Engineer: The target is a GntR family transcriptional regulator from Streptosporangiales.

Target sequence: MLDRDGPVPVYKQIAELIHEQIRRGELVDGDVIPSEAEMEAEYGVARLTARRAARELRELGLVHTVQGEGTFVGDGTTYRPRRKQLLRELIAQEIAERIHRRELKSNRPIPSEKSLMQQYGVAKMTVRQAVGLLRDQGYVFTVPHRGSYVRAPESWPKDARPQLDDREDGAIEHEGLEV

Starting minibinder: QNMSEAELRRRIAEFKGLLAELKAKGGSAEDVEEIEDWISELEAMKPSPEAQDLVNVTQARLEDLLQ

A model of the two together, with the target as the first chain:
Amino acid sequence: MLDRDGPVPVYKQIAELIHEQIRRGELVDGDVIPSEAEMEAEYGVARLTARRAARELRELGLVHTVQGEGTFVGDGTTYRPRRKQLLRELIAQEIAERIHRRELKSNRPIPSEKSLMQQYGVAKMTVRQAVGLLRDQGYVFTVPHRGSYVRAPESWPKDARPQLDDREDGAIEHEGLEV
Amino acid sequence: QNMSEAELRRRIAEFKGLLAELKAKGGSAEDVEEIEDWISELEAMKPSPEAQDLVNVTQARLEDLLQ
């Protein structure tokens, strides 16, 4: 609801509407806010008015702009864009979960590269990359000429979910992993 | 956890004893060679997280073979 005839500038009213959506949890960290063009269409305002509303939100520290992608809720220090996980990340996460539930036992081998290729339907390089992630995380180590082995539990992360730090293409509400 | 040089050498000596037991029980030549290779690798290593990993794997393998 905009009061075009009141004492408060329209751009401040738009900023407050979006601020209220953030405060109520209707917009959360990582959500995109309306573009300048979308604000023009939605609120019936000039481009400059929409730009000033976005600037007001940025100055308050409520949003940040990613060039070419849009303006997002949050100050950019904890923002994590939605993206598809890479195949190697999905495979590594699955194997880590099998380790944590003790389906793959400590101090014993993980399935061979050939077996993992067959189990997940992926190329050898993808398997090697997934095992590399597991090594970096502390789940496995490689014995030359023998394969990769599950390390003792003391070396494992506390949970199997790595944080992903990447950009989403400006789409809202894209959550999804295709296997 | 930092393993000392003395601890690494003690574990290697223990594995050599367990290997002799495996041989006496008729362990396969392939299994004996695997353990011998791992012991040889450990003898060339300094204490390290990598050495601890190989110690743990060697122990688990010998336990399985000597069941």
């Amino acid at each position: 609801m905009l009061d075009r005839d009141g004492p408060v500038p329209v751009y401040k009213q738009i900023a407050e509407l979006i601020h209220e959506q953030i405060r109520r949890g209707e917009l959360v960290d990582g959500d995109v806010i309306p573009s300048e063009a979308e604000m023009e269409a939605e609120y019936g305002v000039a481009r400059l008015t929409a730009r000033r509303a976005a600037r007001e939100l940025r100055e308050l520290g409520l949003v940040h702009t990613v060039q070419g992608e849009g303006t997002f809720v949050g100050d950019g220090t904890t923002y994590r864009p939605r993206r598809k996980q890479l195949l190697r990340e999905l495979i590594a996460q699955e194997i880590a979960e099998r380790i944590h539930r003790r389906e793959l036992k400590s101090n014993r081998p993980i399935p061979s590269e050939k077996s993992l290729m067959q189990q997940y339907g992926v190329a050898k390089m993808t398997v090697r990359q997934a095992v590399g992630l597991l090594r970096d995380q502390g789940y496995v180590f490689t014995v030359p000429h023998r394969g990769s082995y599950v390390r003792a539990p003391e070396s494992w992360p506390k949970d199997a979910r790595p944080q992903l730090d990447d950009r989403e293409d400006g789409a809202i509400e894209h959550e999804g992993l295709e296997v | 956890q930092n393993m000392s040089e003395a601890e690494l050498r003690r574990r290697i000596a223990e594995f050599k004893g367990l290997l002799a037991e495996l041989k006496a029980k008729g362990g396969s030549a392939e299994d004996v060679e695997e353990i011998e290779d791992w012991i040889s690798e450990l003898e060339a290593m300094k204490p390290s997280p990598e050495a601890q990993d190989l110690v743990n794997v060697t122990q688990a393998r010998l336990e399985d073979l000597l069941q």

Analyst: All structures and binding effects here are computed by a model, not measured.

Engineer: In binder helix 3, Val57 rests against target Asn107, Phe141 and Tyr149, and Asp64 forms a salt bridge with target Arg108. If we change valine 57 to leucine and aspartate 64 to tyrosine, does the binder hold on any differently?

Analyst: Yes, its predicted hold is far weaker than the starting design's, with no reliable placement on the target. Crowding at 57 or the lost charge at 64 could be responsible.

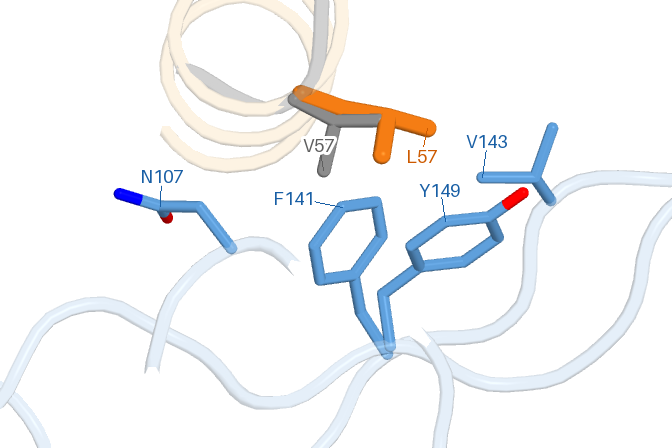
Valine 57 to leucine, overlaid on the earlier pose, with the old side chain gray, the new one orange, and target Asn107, Phe141 and Tyr149 blue. Only one of the repeated predictions is pictured each time, with dashes for its possible hydrogen bonds; the description keeps to bonds found in a majority of the models.

Engineer: Rate valine 57 to tryptophan alone, against that same patch: helps, hurts, or neutral?

Analyst: It hurts badly in the prediction, and no convincing complex forms. The large indole probably cannot fit where the compact valine sits.

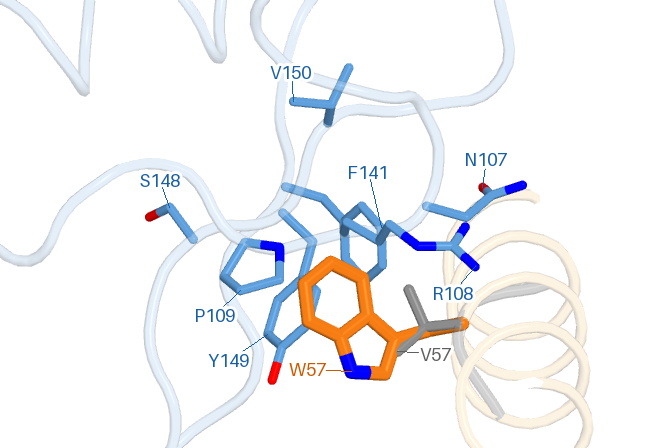
Valine 57 to tryptophan, overlaid on the earlier pose near target Asn107, Phe141 and Tyr149.

Engineer: In binder helix 2, Trp38 lies against target Arg146. I need something at least as good as the start. Does tryptophan 38 to glutamate clear that bar?

Analyst: Yes, predicted binding roughly matches, though the mutation is not kept. Binder Glu38 and Glu41 both gain salt bridges to Arg146, while binder Glu34 loses touch with it and packing shifts along helix 3. Gains and losses may cancel.

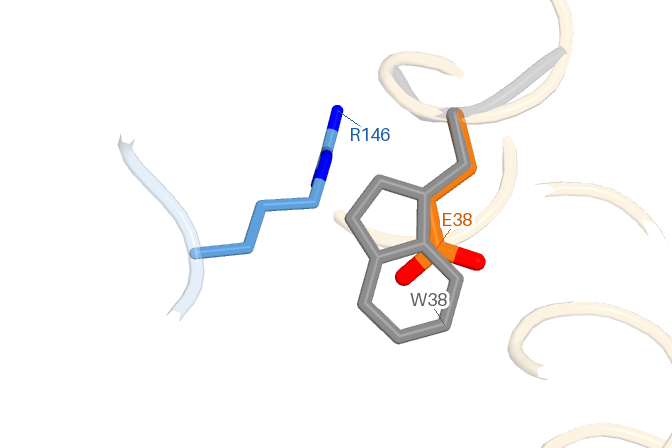
Tryptophan 38 to glutamate beside target Arg146, with the old binder overlaid on the new pose.

Engineer: Does aspartate 64 to asparagine, at the salt bridge with target Arg108, improve binding?

Analyst: No, modelled binding is far worse, and the binder's position becomes uncertain. Asparagine is similar in size but uncharged, which suggests that the negative charge matters here.

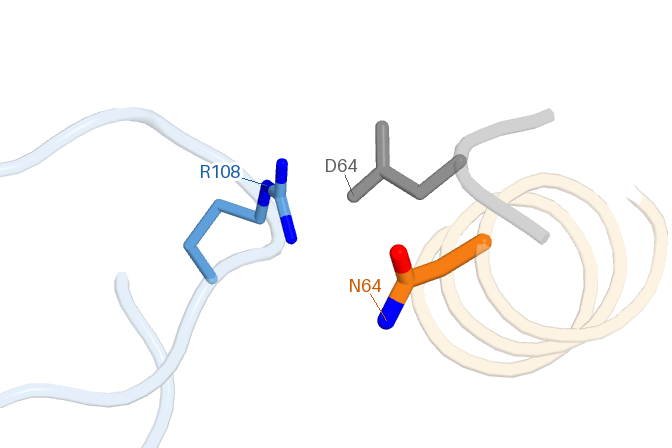
Aspartate 64 to asparagine beside target Arg108.

Engineer: True or false: with aspartate 64 to tyrosine alone, opposite target Arg108, the binder no longer binds as well as the start.

Analyst: True, it is predicted to bind far less well, with no dependable docking. An aromatic ring apparently cannot replace the charge pair.

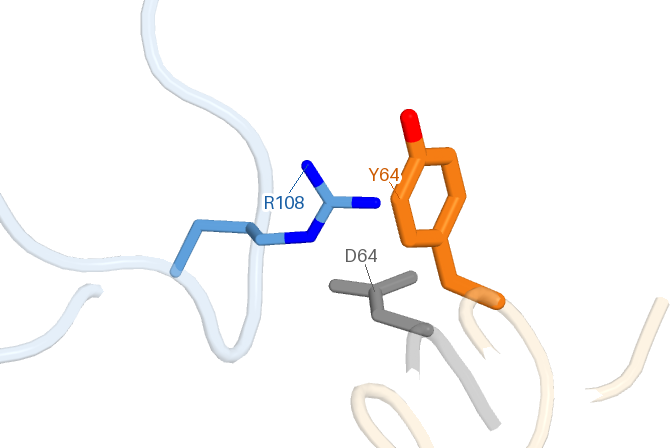
Aspartate 64 to tyrosine beside target Arg108.

Engineer: Neither binder Glu41 in helix 2 nor Val55 in helix 3 touches the target steadily. With glutamate 41 to arginine and valine 55 to alanine, does the hold change?

Analyst: Yes, the predicted hold is far better, making this the best design so far, and both mutations carry forward. Arg41 lies against target Val143 and hydrogen bonds to the backbone of target Pro144, despite the like charge of target Arg146 nearby. Arg146 gains a salt bridge with binder Glu33 and packing with binder Asp37. Ala55 makes no steady contact, so arginine's reach is the likelier explanation, though this variant cannot separate them.

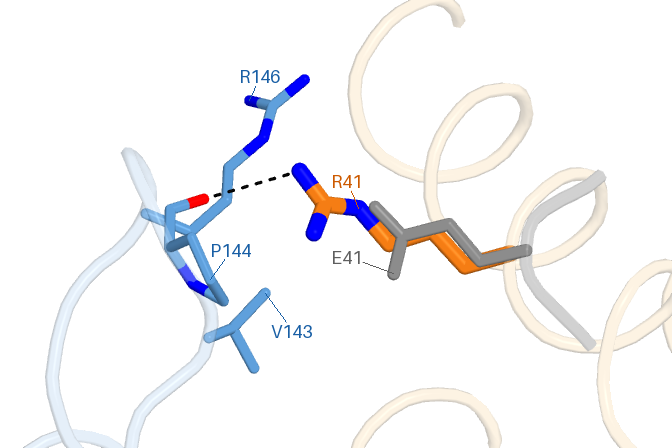
Glutamate 41 to arginine near target Val143, Pro144 and Arg146.

Engineer: In binder helix 3, Asp53 touches target Phe141 and pairs with target Arg151, while Asp64 pairs with target Arg108. How do you rate aspartate 53 to tyrosine with aspartate 64 to tyrosine?

Analyst: They hurt predicted binding severely, leaving no trustworthy pose. Tyrosine at 64 is already damaging alone, so this says little about 53.

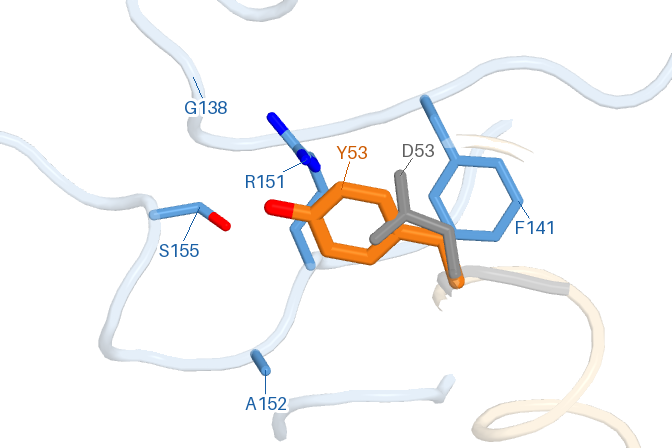
Aspartate 53 to tyrosine, overlaid on the earlier pose near target Phe141 and Arg151.

Engineer: Binder Glu33 in helix 2 pairs with target Arg146, and binder Asn56 in helix 3 grazes target Asn107 and Ala152. Does glutamate 33 to tryptophan with asparagine 56 to histidine at least match the best design so far?

Analyst: No, it falls short in the prediction. Trp33 has no lasting contact, while His56 brushes the same residues as before. The lost salt bridge is the likelier cost.

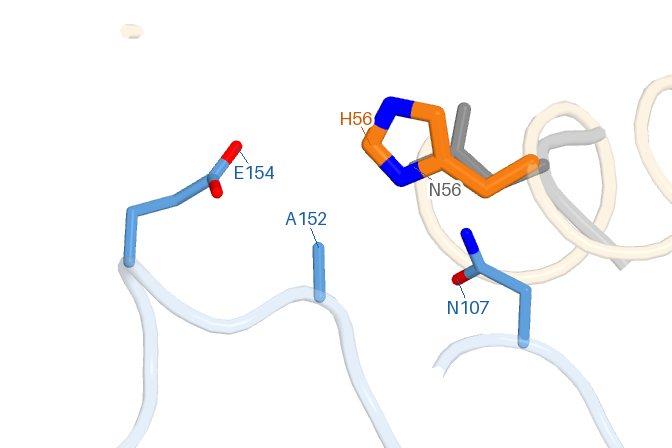
Asparagine 56 to histidine near target Asn107, Ala152 and Glu154.

Engineer: Does glutamate 33 to glutamine with aspartate 64 to valine improve binding? Those acids pair with target Arg146 and Arg108, respectively.

Analyst: No, computed binding is far worse. Each replacement only skims its arginine. Losing the salt bridges probably explains it, and the earlier variants suggest that the change at 64 could suffice.

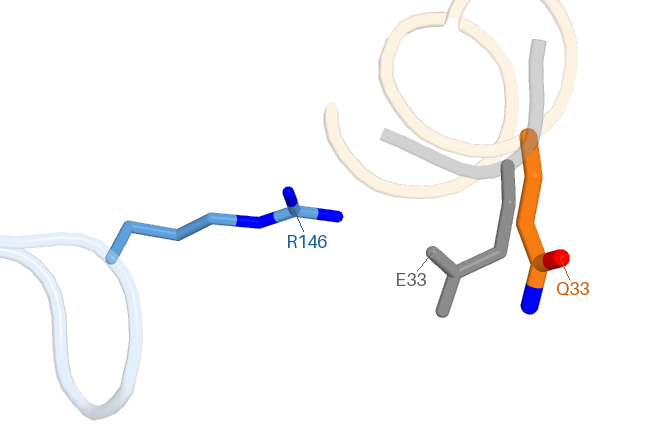
Glutamate 33 to glutamine beside target Arg146.

Engineer: Binder Asp37 in helix 2 pairs with target Arg146, and binder Asp53 meets target Phe141 and Arg151. True or false: aspartate 37 to glutamine with aspartate 53 to tyrosine weakens binding.

Analyst: True, expected binding is far weaker, and no clear arrangement emerges. Removing acids from both contacting helices may leave those arginines poorly matched.

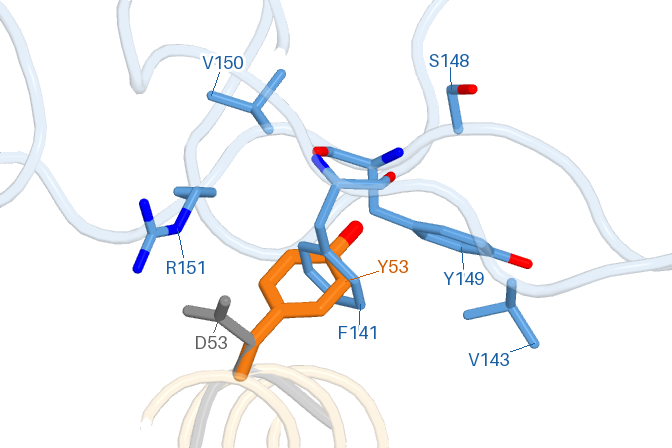
Aspartate 53 to tyrosine, overlaid on the earlier pose near target Phe141, Tyr149 and Arg151.

Engineer: At those same contacts, if we change aspartate 37 to threonine and aspartate 53 to leucine, does the binder hold on differently?

Analyst: Yes, it loses much of its predicted hold and cannot be placed reliably. Leucine might suit target Phe141, but neither new residue can form a salt bridge, which may be the problem.

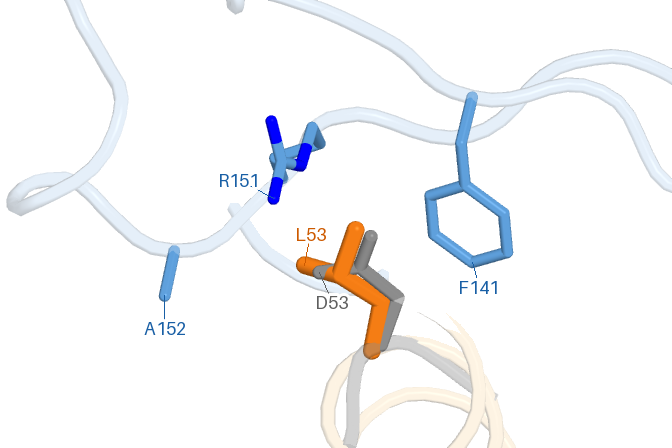
Aspartate 53 to leucine, overlaid on the earlier pose near target Phe141 and Arg151.

Engineer: Rate aspartate 37 to tryptophan alone, opposite target Arg146: helps, hurts, or neutral?

Analyst: Neutral in the prediction, and it is not kept. Trp37 lies against target Val143 and Arg146, while binder Leu54 and Asn56 gain packing with target Phe141 and Asn107, respectively. That may offset the salt bridges lost at binder positions 33 and 37.

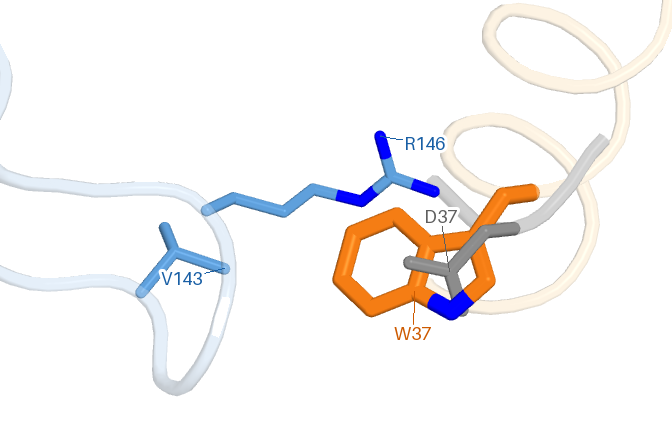
Aspartate 37 to tryptophan near target Val143 and Arg146.

Engineer: Is aspartate 37 to tyrosine, at that same contact, at least as good as the best design so far?

Analyst: Yes, modelled binding is about equal, though Asp37 stays. Tyr37 rests on target Arg146 and the same helix 3 packing appears, but binder Arg41 loses its grip on target Val143 and Pro144. This looks like another even trade, and it hints that position 53 explains the losses when 37 and 53 change together.

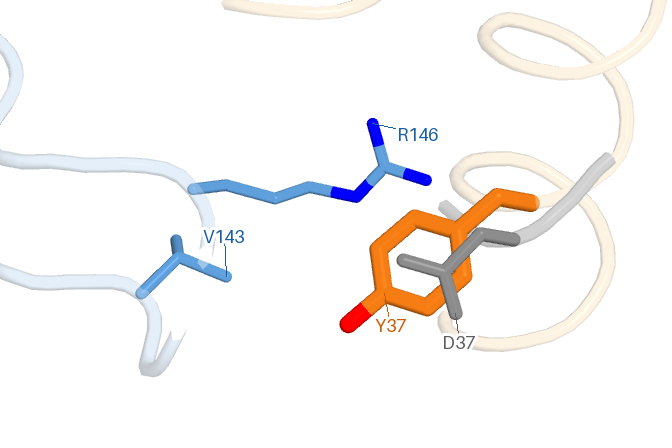
Aspartate 37 to tyrosine near target Val143 and Arg146.

Engineer: Binder Glu33 pairs with target Arg146, and binder Arg41 reaches target Val143 and Pro144. Does glutamate 33 to asparagine with arginine 41 to asparagine improve binding?

Analyst: No, it makes predicted binding far worse. Neither asparagine keeps a steady contact, probably because both are too short and uncharged. A new salt bridge from binder Glu34 to Arg146 apparently cannot compensate.

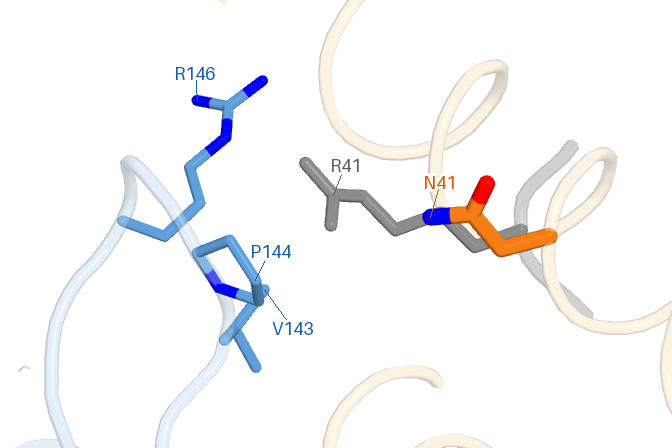
Arginine 41 to asparagine near target Val143, Pro144 and Arg146.

Engineer: True or false: arginine 41 to glutamine alone, facing target Val143 and Pro144, leaves the binder behind the best design so far.

Analyst: True, it is predicted to bind less well. Gln41 has no stable contact, and target Arg146 loses its salt bridge with binder Glu33 and its packing with binder Asp37. Since Ala55 is still present, Arg41 itself appears to contribute, perhaps by steadying helix 2 against the target.

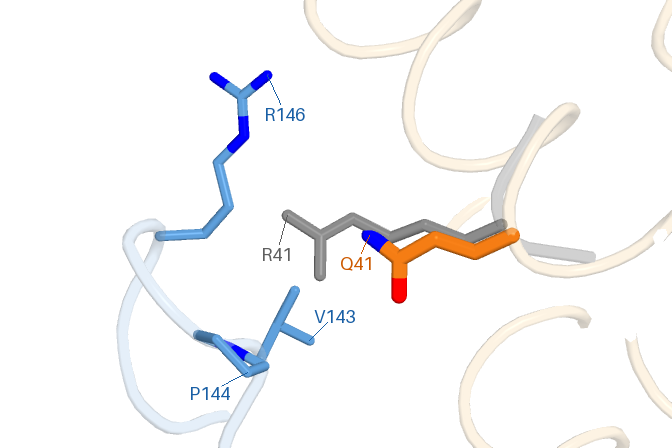
Arginine 41 to glutamine near target Val143, Pro144 and Arg146.

Engineer: Binder Gln1 sits in a loop without steady target contact, and binder Val57 meets target Asn107, Phe141 and Tyr149. Does glutamine 1 to lysine with valine 57 to glutamine change the hold?

Analyst: Yes, the computed hold is far weaker, with no credible docking. Position 57 is the likelier cause, since glutamine is polar and, like leucine and tryptophan, larger than valine.

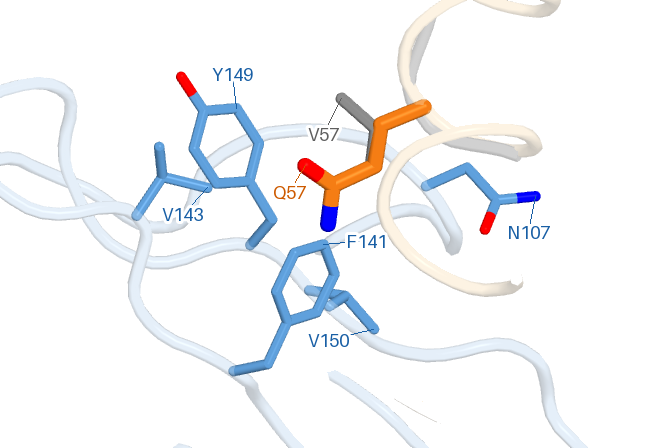
Valine 57 to glutamine, overlaid on the earlier pose near target Asn107, Phe141 and Tyr149.

Engineer: In the best design so far, binder Trp38 leans on target Tyr149. Does tryptophan 38 to phenylalanine help, hurt, or do neither?

Analyst: It helps predicted binding, and it is kept. Phe38 lies against target Arg146, and binder Arg41 no longer sits close to that like charge. The smaller ring may allow a fit with less repulsion.

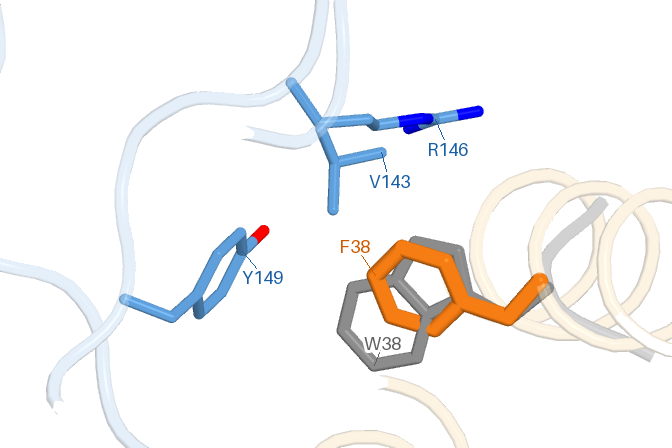
Tryptophan 38 to phenylalanine near target Val143, Arg146 and Tyr149.

Engineer: Which design is best overall?

Analyst: The one combining tryptophan 38 to phenylalanine, glutamate 41 to arginine and valine 55 to alanine. It is predicted to bind far better than the start, with a confidently modelled interface.

Final sequence: QNMSEAELRRRIAEFKGLLAELKAKGGSAEDVEEIEDFISRLEAMKPSPEAQDLANVTQARLEDLLQ

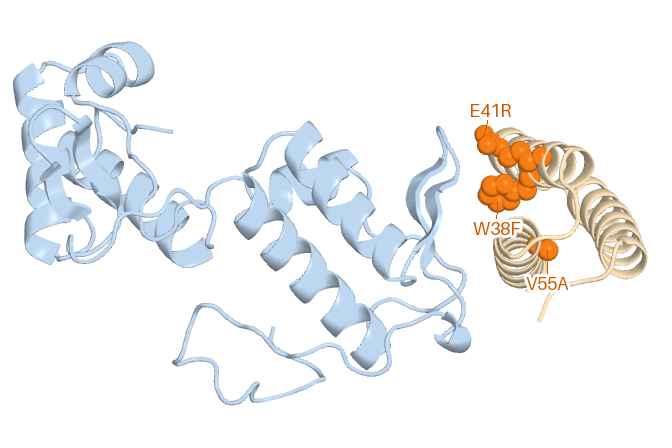
The final complex, with the target pale blue, the binder pale orange, and the changed side chains Phe38, Arg41 and Ala55 as orange spheres.

Engineer: What does this target want from a binder?

Analyst: The predictions favor acids facing its arginines, around a compact hydrophobic contact. On binder helix 3, that means Asp64 for target Arg108, Val57 for target Asn107, Phe141 and Tyr149, and probably Asp53 for target Arg151, although 53 never changes alone.

On binder helix 2, they favor Arg41 reaching target Val143 and the Pro144 backbone, with Phe38 and probably Glu33 against target Arg146. Position 37 accepts aspartate, tryptophan or tyrosine about equally. They argue against removing the charge at 64, putting larger side chains at 57 or shortening Arg41, and more tentatively against giving up the acids at 33 and 53.